# Reshaping a minibinder against a Lacrimispora zinc-ribbon protein

Our target, a zinc-ribbon domain-containing protein from Lacrimispora: MYPEKAAEYSSNNEVTSDTILSTYSPLVEWDCLVCKMSCKGSVKDRVNEEIDCPYCNGREAIRGKTSFKALHSDLMKEWNLGNWLFIDPDDIIENYSDSVWWTCSECQNSYAMSPKKRLYYQKRKKEPCPYCKGLRRKMHHFL

Our 78-residue starting binder: SFLAVIRRYFEILELEEREKVIDGVPYRGYRAKIRHRRSGEIFFILASFRIETDEPVQLLDEQDGLDTEALAREIRNQ

Predicted structure:
């Protein structure tokens, strides 16, 4: 194993870092020196720089620190009750791209929008609610 | 029941059910992909209920094309 990668190789692994070839492909445990989180990845992928610490790269959220809830607690008052049943906002990244539900504090209508897109509107000081923008009306086609 | 009413008008294609206590109150939630039996149109819905009263709290339709108030009334009257 390359010396610079050995510092992050977890002591919890059964195979020691000084005996592993750079082509070793089974999953092993790594401890990030920057964020102190643990993750799994093969020695092969780590050496080839195909994987890094997912927390530092923003692919995964650190609860209470880098999560959407931790970074944007002001938006939680519009986080719809139904989301709490299925999605913990402390487990998703800041730029989570799947749709979630919001309840507009102005008109009380609920609408689906990703946290990523919701932040886009907030940062640009644009109205995110499609009903307040006049782009959507309630339509009843079926029962 | 919720599912009985939904199945009357829709085919359920995907269903996720959860129970969770939120601020001391127990809820039951459904997240579903459904197909209207006559039109074939696909909807994505989220429904939540207070477990103690079995009263619908919310019925949300991502496409905003369903009469969710009428569905909620049918669920209460089932």
């Amino acid at each position: 194993m390359y010396p610079e990668k050995a510092a992050e190789y977890s002591s919890n692994n059964e195979v020691t870092s000084d005996t592993i070839l750079s082509t070793y492909s089974p999953l092993v445990e790594w401890d990030c020196l920057v964020c102190k989180m643990s993750c799994k990845g093969s020695v092969k992928d780590r050496v080839n720089e195909e994987i890094d610490c997912p927390y530092c790269n923003g692919r995964e959220a650190i609860r209470g620190k880098t999560s959407f809830k931790a970074l944007h607690s002001d938006l939680m008052k519009e986080w719809n009750l139904g989301n709490w049943l299925f999605i913990d906002p402390d487990d998703i990244i800041e730029n989570y791209s799947d749709s979630v539900w919001w309840t507009c504090s102005e008109c009380q209508n609920s609408y689906a929008m990703s946290p990523k897109k919701r932040l886009y509107y907030q940062k640009r000081k644009k109205e995110p609610c499609p009903y307040c923008k006049g782009l959507r009306r309630k339509m009843h086609h079926f029962l | 029941s919720f599912l009985a009413v939904i199945r009357r008008y829709f085919e359920i294609l995907e269903l996720e059910e959860r129970e969770k206590v939120i601020d001391g109150v127990p809820y039951r939630g459904y997240r579903a992909k459904i197909r209207h039996r006559r039109s074939g149109e696909i909807f994505f819905i989220l429904a939540s209920f207070r477990i103690e009263t079995d009263e619908p709290v919310q019925l949300l339709d991502e496409q905003d094309g369903l009469d969710t108030e009428a569905l909620a009334r049918e669920i209460r009257n089932q």

Let's begin with the site. The binder's sheet lay against the target's helical L81, G82, W84, L85 and F86 and reached the neighbouring N80 and W101. A binder loop met target Y131, R136 and H140, and the binder's helices touched L143.

The structures and binding effects here were all computed, not measured, and may be mistaken. Each trial mutated the parent, meaning the best design up to that point.

## 1. L60E

We start in the binder's fourth strand, where L60 rested against target W101. Glutamate here ranked far lower. It kept that contact and hydrogen-bonded to target N80 and S110, but those bonds probably could not repay the cost of partly burying a charge.

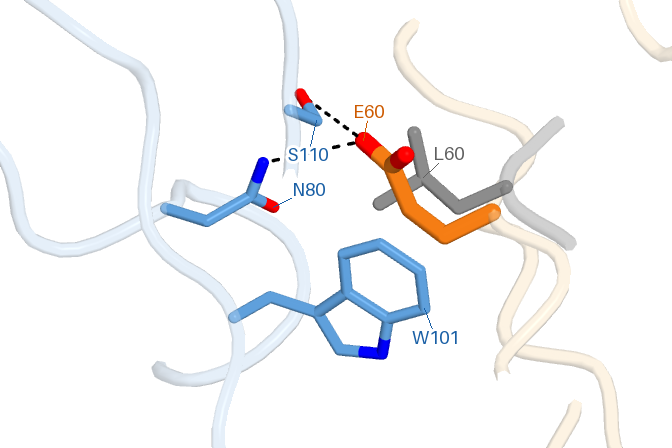
L60E beside target N80, W101 and S110, with the old side chain gray, the new one orange and target residues blue. Only one of the repeated predictions is pictured each time, with dashes for its possible hydrogen bonds; the description keeps to bonds found in a majority of the models.

## 2. E62D

In the loop that follows, binder E62 leaned on target W101 and A112. Shortening it to aspartate left the ranking essentially unchanged. D62 only grazed those residues and R136, which suggests that glutamate's reach had added little.

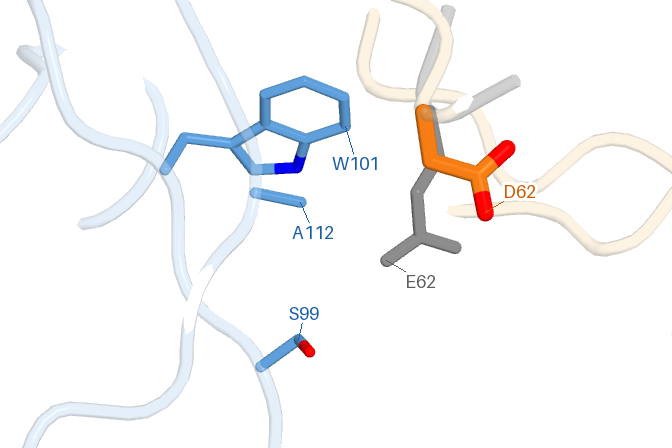
E62D with target S99, W101 and A112.

## 3. S48V

On the binder's third strand, S48 just brushed target L85. Valine outperformed it in silico, and this design became the parent. V48 settled against L85, while binder Y27 also reached L85, L60 met S110, and Q58 hydrogen-bonded to the G82 backbone. Valine suits a strand, and it probably gave the target's leucine a better nonpolar partner than a hydroxyl could.

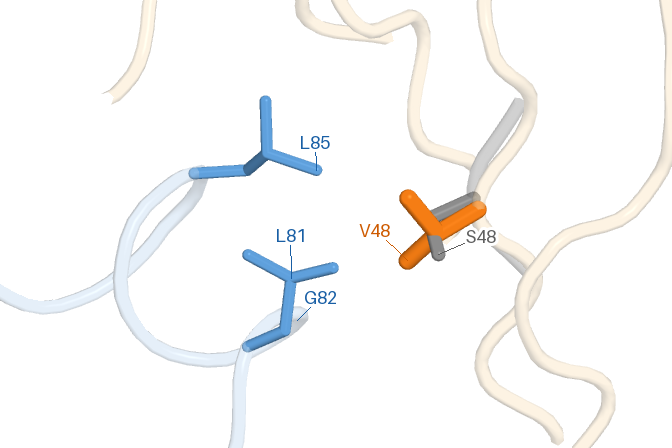
S48V near target L81, G82 and L85.

## 4. L60Y

Back to binder L60, which now touched target W101 and S110. Tyrosine was predicted to bind far more weakly. It kept both neighbours and hydrogen-bonded to N80 and S110, though binder G65 lost its backbone bond to H141. Notice that extra hydrogen bonds again went unrewarded, perhaps because this spot prefers a compact, nonpolar side chain.

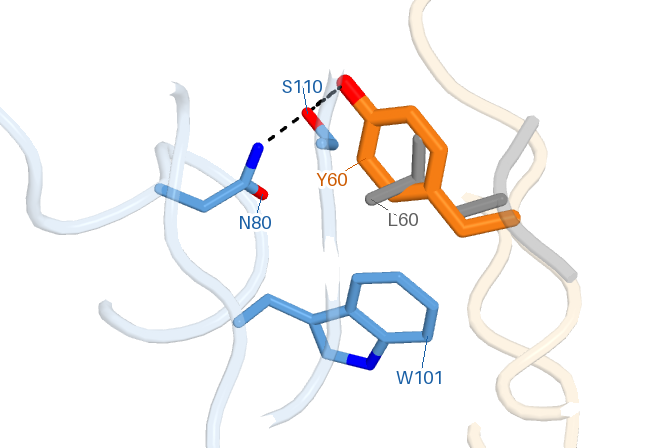
L60Y among target N80, W101 and S110.

## 5. L46I

Binder L46, on the third strand, lay against target G82, F86 and W101. Its isomer isoleucine was inferior by the score. I46 kept G82 and F86 but lost W101, as did binder E62. Branching closer to the backbone may have cost it the necessary reach.

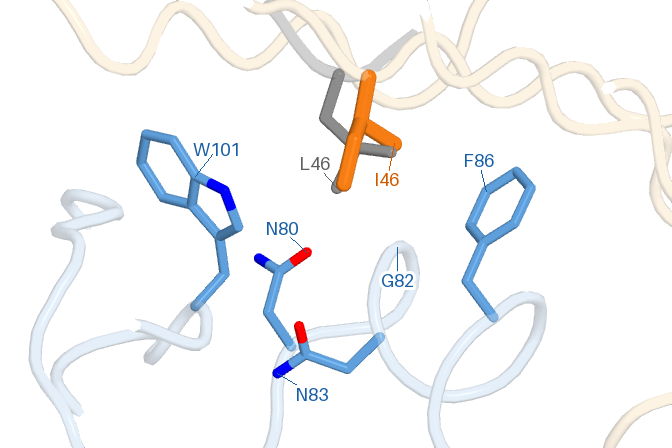
L46I with target N80, G82, N83, F86 and W101.

## 6. Y27R

On the second strand, binder Y27 covered target L81 and L85. Arginine was predicted to be tolerated, without a gain that would replace the parent. It gave up L85 but held L81, where its long aliphatic stem could plausibly stand in for the ring.

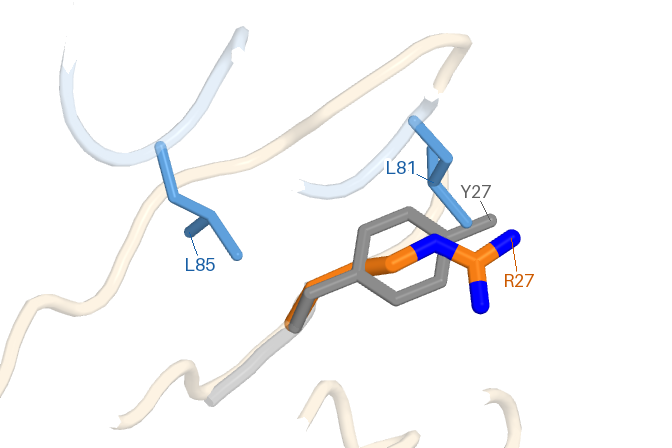
Y27R beside target L81 and L85.

## 7. D23N

Binder D23 sat in a loop, with no lasting hold on the target. Asparagine ranked level with it. The new residue also stayed clear, so removing the charge presumably changed little at the interface.

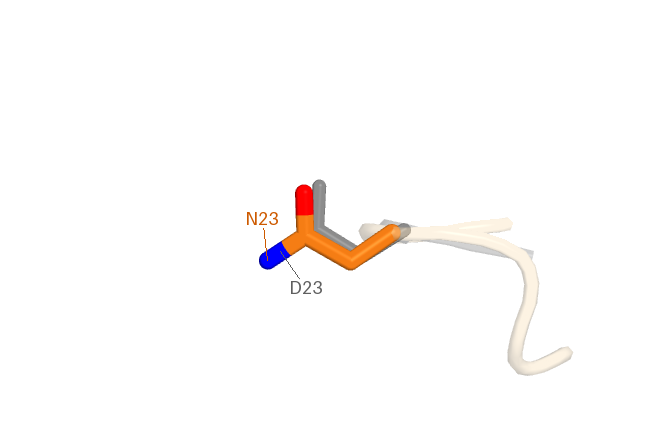
D23N, with no target residue near enough to draw.

## 8. E41S+L60I

Now consider a pair: binder E41, on the third strand, touched target F142, while L60 met W101 and S110. The double mutant underperformed in silico. S41 let go of F142, whereas I60 kept leucine's neighbours. Given the earlier sensitivity of position 60, isoleucine's shape is a suspect, but neither mutation was tested alone.

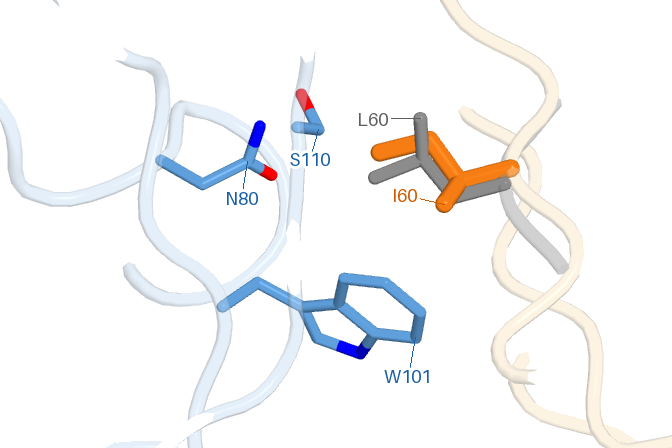
L60I with target N80, W101 and S110.

## 9. F43H+D64M

Binder F43, also on the third strand, lay against target F142. In the loop, D64 touched R136 and hydrogen-bonded to Y131. Replacing both made no real difference to the ranking. H43 left F142, and M64 kept only R136. Either the lost contacts mattered little or something offset them, possibly a new hydrogen bond from binder E62 to target S99.

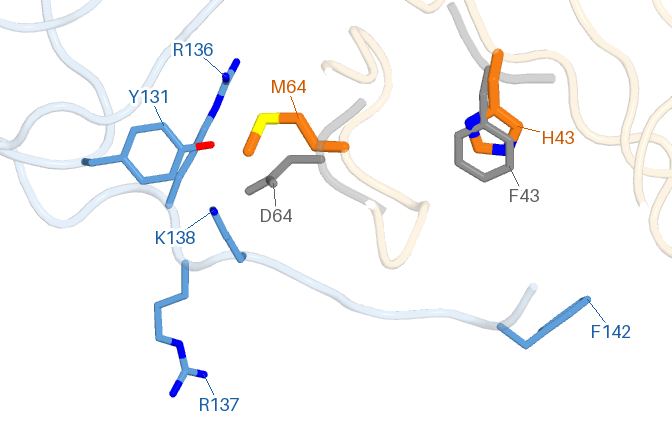
D64M and F43H with target Y131, R136, R137, K138 and F142.

## 10. E41G

What about removing binder E41's side chain, which rested on target F142? The glycine variant was on a par with the parent by the score. The contact disappeared, so it was probably dispensable, which adds to the suspicion around L60I in trial 8.

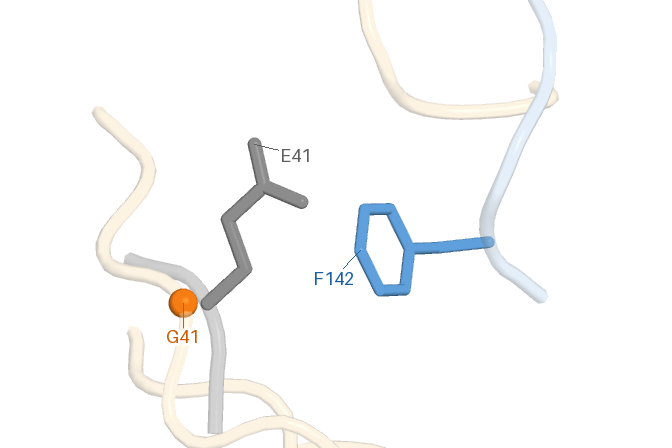
E41G near target F142.

## 11. R31F

Binder R31, on the second strand, lay against target F86. Phenylalanine was predicted to be damaging. It still touched F86, while binder I22 slipped away from W84. Pairing aromatic rings sounds attractive, but arginine's flexibility and charge may have suited this spot better; the contacts don't settle it.

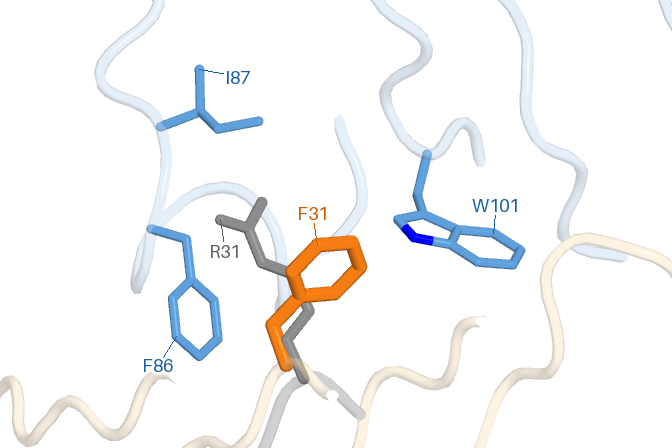
R31F with target F86, I87 and W101.

## 12. E41L

We return to binder E41 and its contact with target F142. With leucine, predicted binding stayed about the same. L41 kept the contact, and binder G65 gained a backbone bond to F142. Since glutamate, glycine and leucine fared alike, this position apparently contributed little.

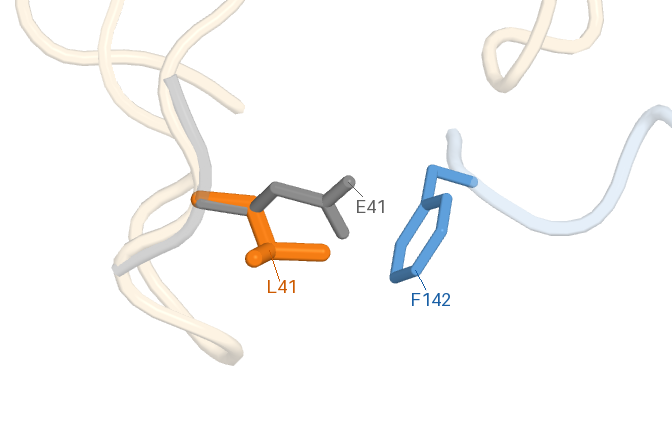
E41L beside target F142.

## 13. Q58W+L66A

On the fourth strand, binder Q58 hydrogen-bonded to target N80 and the G82 backbone. In the loop, L66 touched F142 and bonded through its backbone to H140. Together, these mutations ranked far lower. W58 leaned on N80 without either hydrogen bond, A66 kept F142 but lost H140, and the G65 bond to H141 went too. Lost hydrogen bonding is a plausible cause, though we cannot divide the blame.

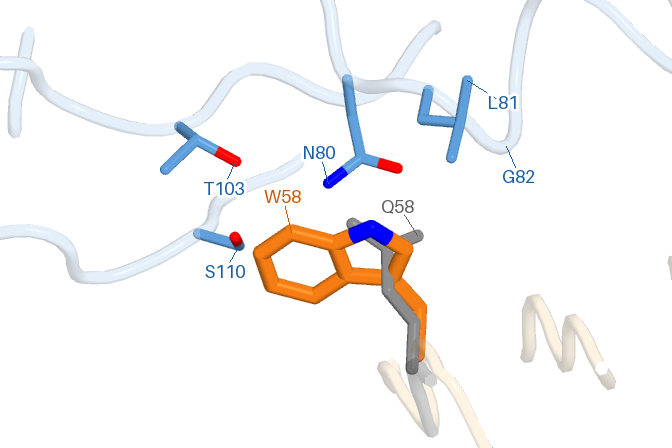
Q58W with target N80, L81, G82, T103 and S110.

## 14. G29K+G65Y

Here both residues were binder glycines: G29, on the second strand, skimmed target L85 and F86, and G65 made its backbone bond to H141. The pair was far inferior by the score. The complex could not be modelled reliably, so we have no new contacts to read. Either large side chain might have crowded the interface or strained the backbone.

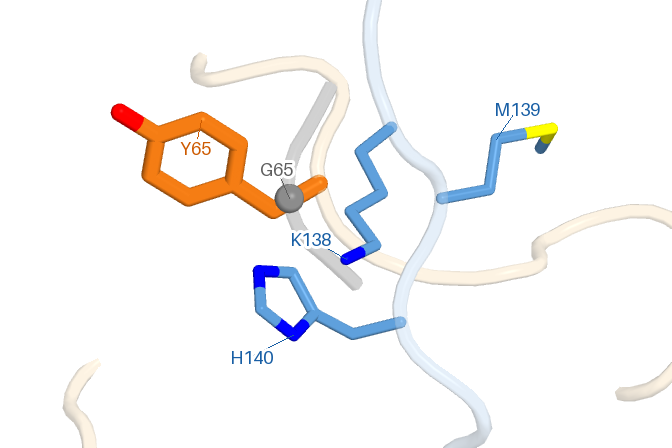
G65Y with target K138, M139 and H140.

## 15. D64R+E74K

Binder D64 engaged target Y131 and R136, while E74, on the second helix, only grazed L143. Making both positive was predicted to weaken binding. R64 lost Y131 and scarcely reached R136, K74 had no stable partner, and binder Y9 left L143. Methionine had been tolerated at 64 alongside F43H, so repulsion from R136 seems likelier than simply missing aspartate, although E74K could also be responsible.

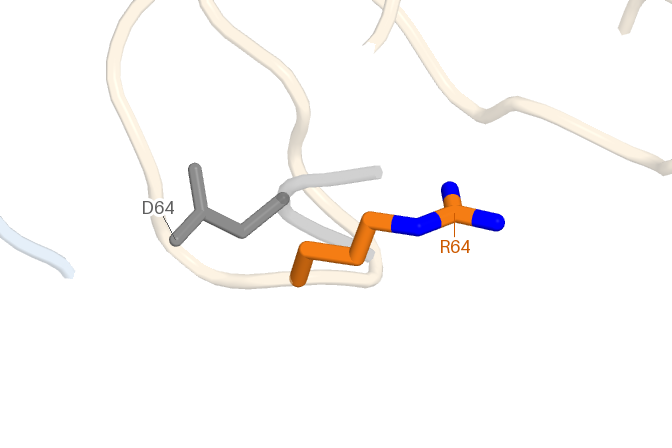
D64R, with the old binder overlaid on the new pose and no target residue close enough to draw.

## 16. Q58R

This time binder Q58, the hydrogen-bonding partner of target N80 and G82, was changed alone. Arginine underperformed in silico. It lay against L81 and made neither bond. As with tryptophan, a larger side chain seemed unable to reproduce the fit of glutamine's amide.

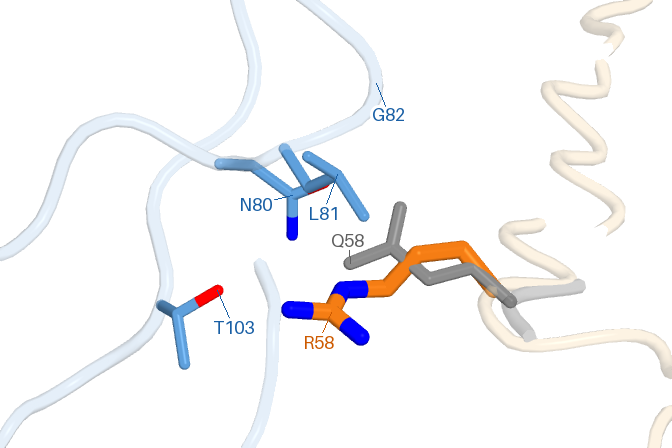
Q58R among target N80, L81, G82 and T103.

## 17. F43H+E62A

Binder F43 touched target F142, and E62 leaned on W101 and A112. This combination was predicted to bind more tightly and became the parent. H43 again left F142, while A62 kept W101 and hydrogen-bonded through its backbone to R136. The Q58 bond to G82 and the G65 bond to H141 were lost, so neither appeared essential.

Removing an acid beside tryptophan may have helped, something aspartate could not offer. Still, E62A was never tested alone, so the gain belongs to the pair.

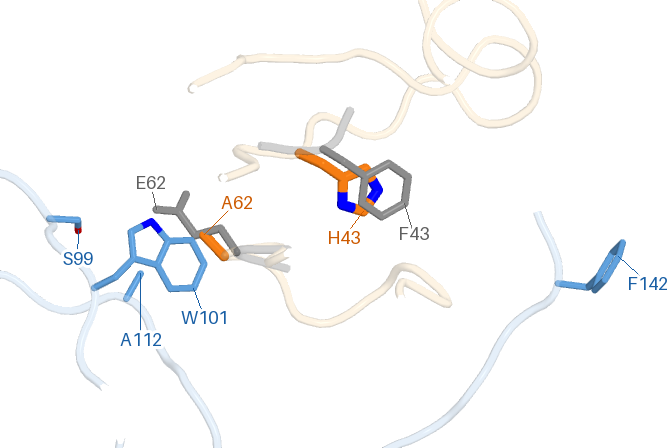
E62A and F43H with target S99, W101, A112 and F142.

## What this target wants

The best design carried F43H+S48V+E62A and ranked far higher than the start, with a confidently predicted interface.

Its sequence: SFLAVIRRYFEILELEEREKVIDGVPYRGYRAKIRHRRSGEIHFILAVFRIETDEPVQLLDAQDGLDTEALAREIRNQ

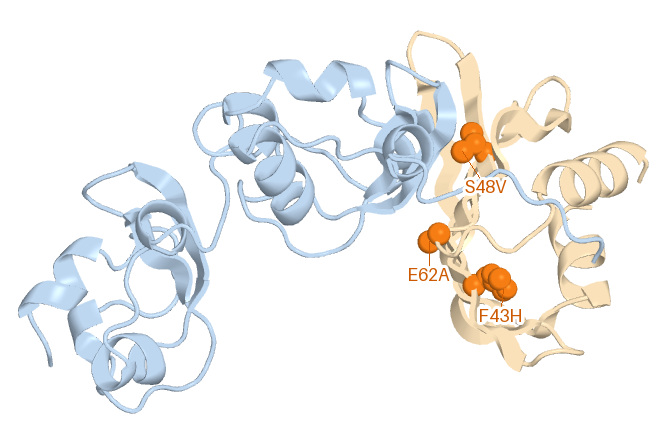
The whole final complex, with the target pale blue, the binder pale orange and side chains that differ from the start as orange spheres.

So what should we take away? The predictions favored closely fitted nonpolar side chains over the target's helical patch and W101: binder valine at 48 against L85, leucine at 46 spanning G82, F86 and W101, and leucine at 60 against W101 and S110. They also favored glutamine at 58 for target N80, arginine at 31 beside F86, and alanine at 62, at least together with H43.

Binder I22 covered target L81, W84 and L85, K20 bonded to the W84 backbone, and Y9 and L71 held L143, but these positions were never varied. Binder positions 23, 27 and 41 accepted quite different chemistry.

The predictions argued against glutamate or tyrosine at 60, isoleucine at 46, phenylalanine at 31 and larger residues at 58. With less certainty, because these came in pairs, they discouraged bulk at glycines 29 and 65 and positive charge at 64 and 74. Above all, they favored a snug fit of shape and chemistry over simply adding hydrogen bonds.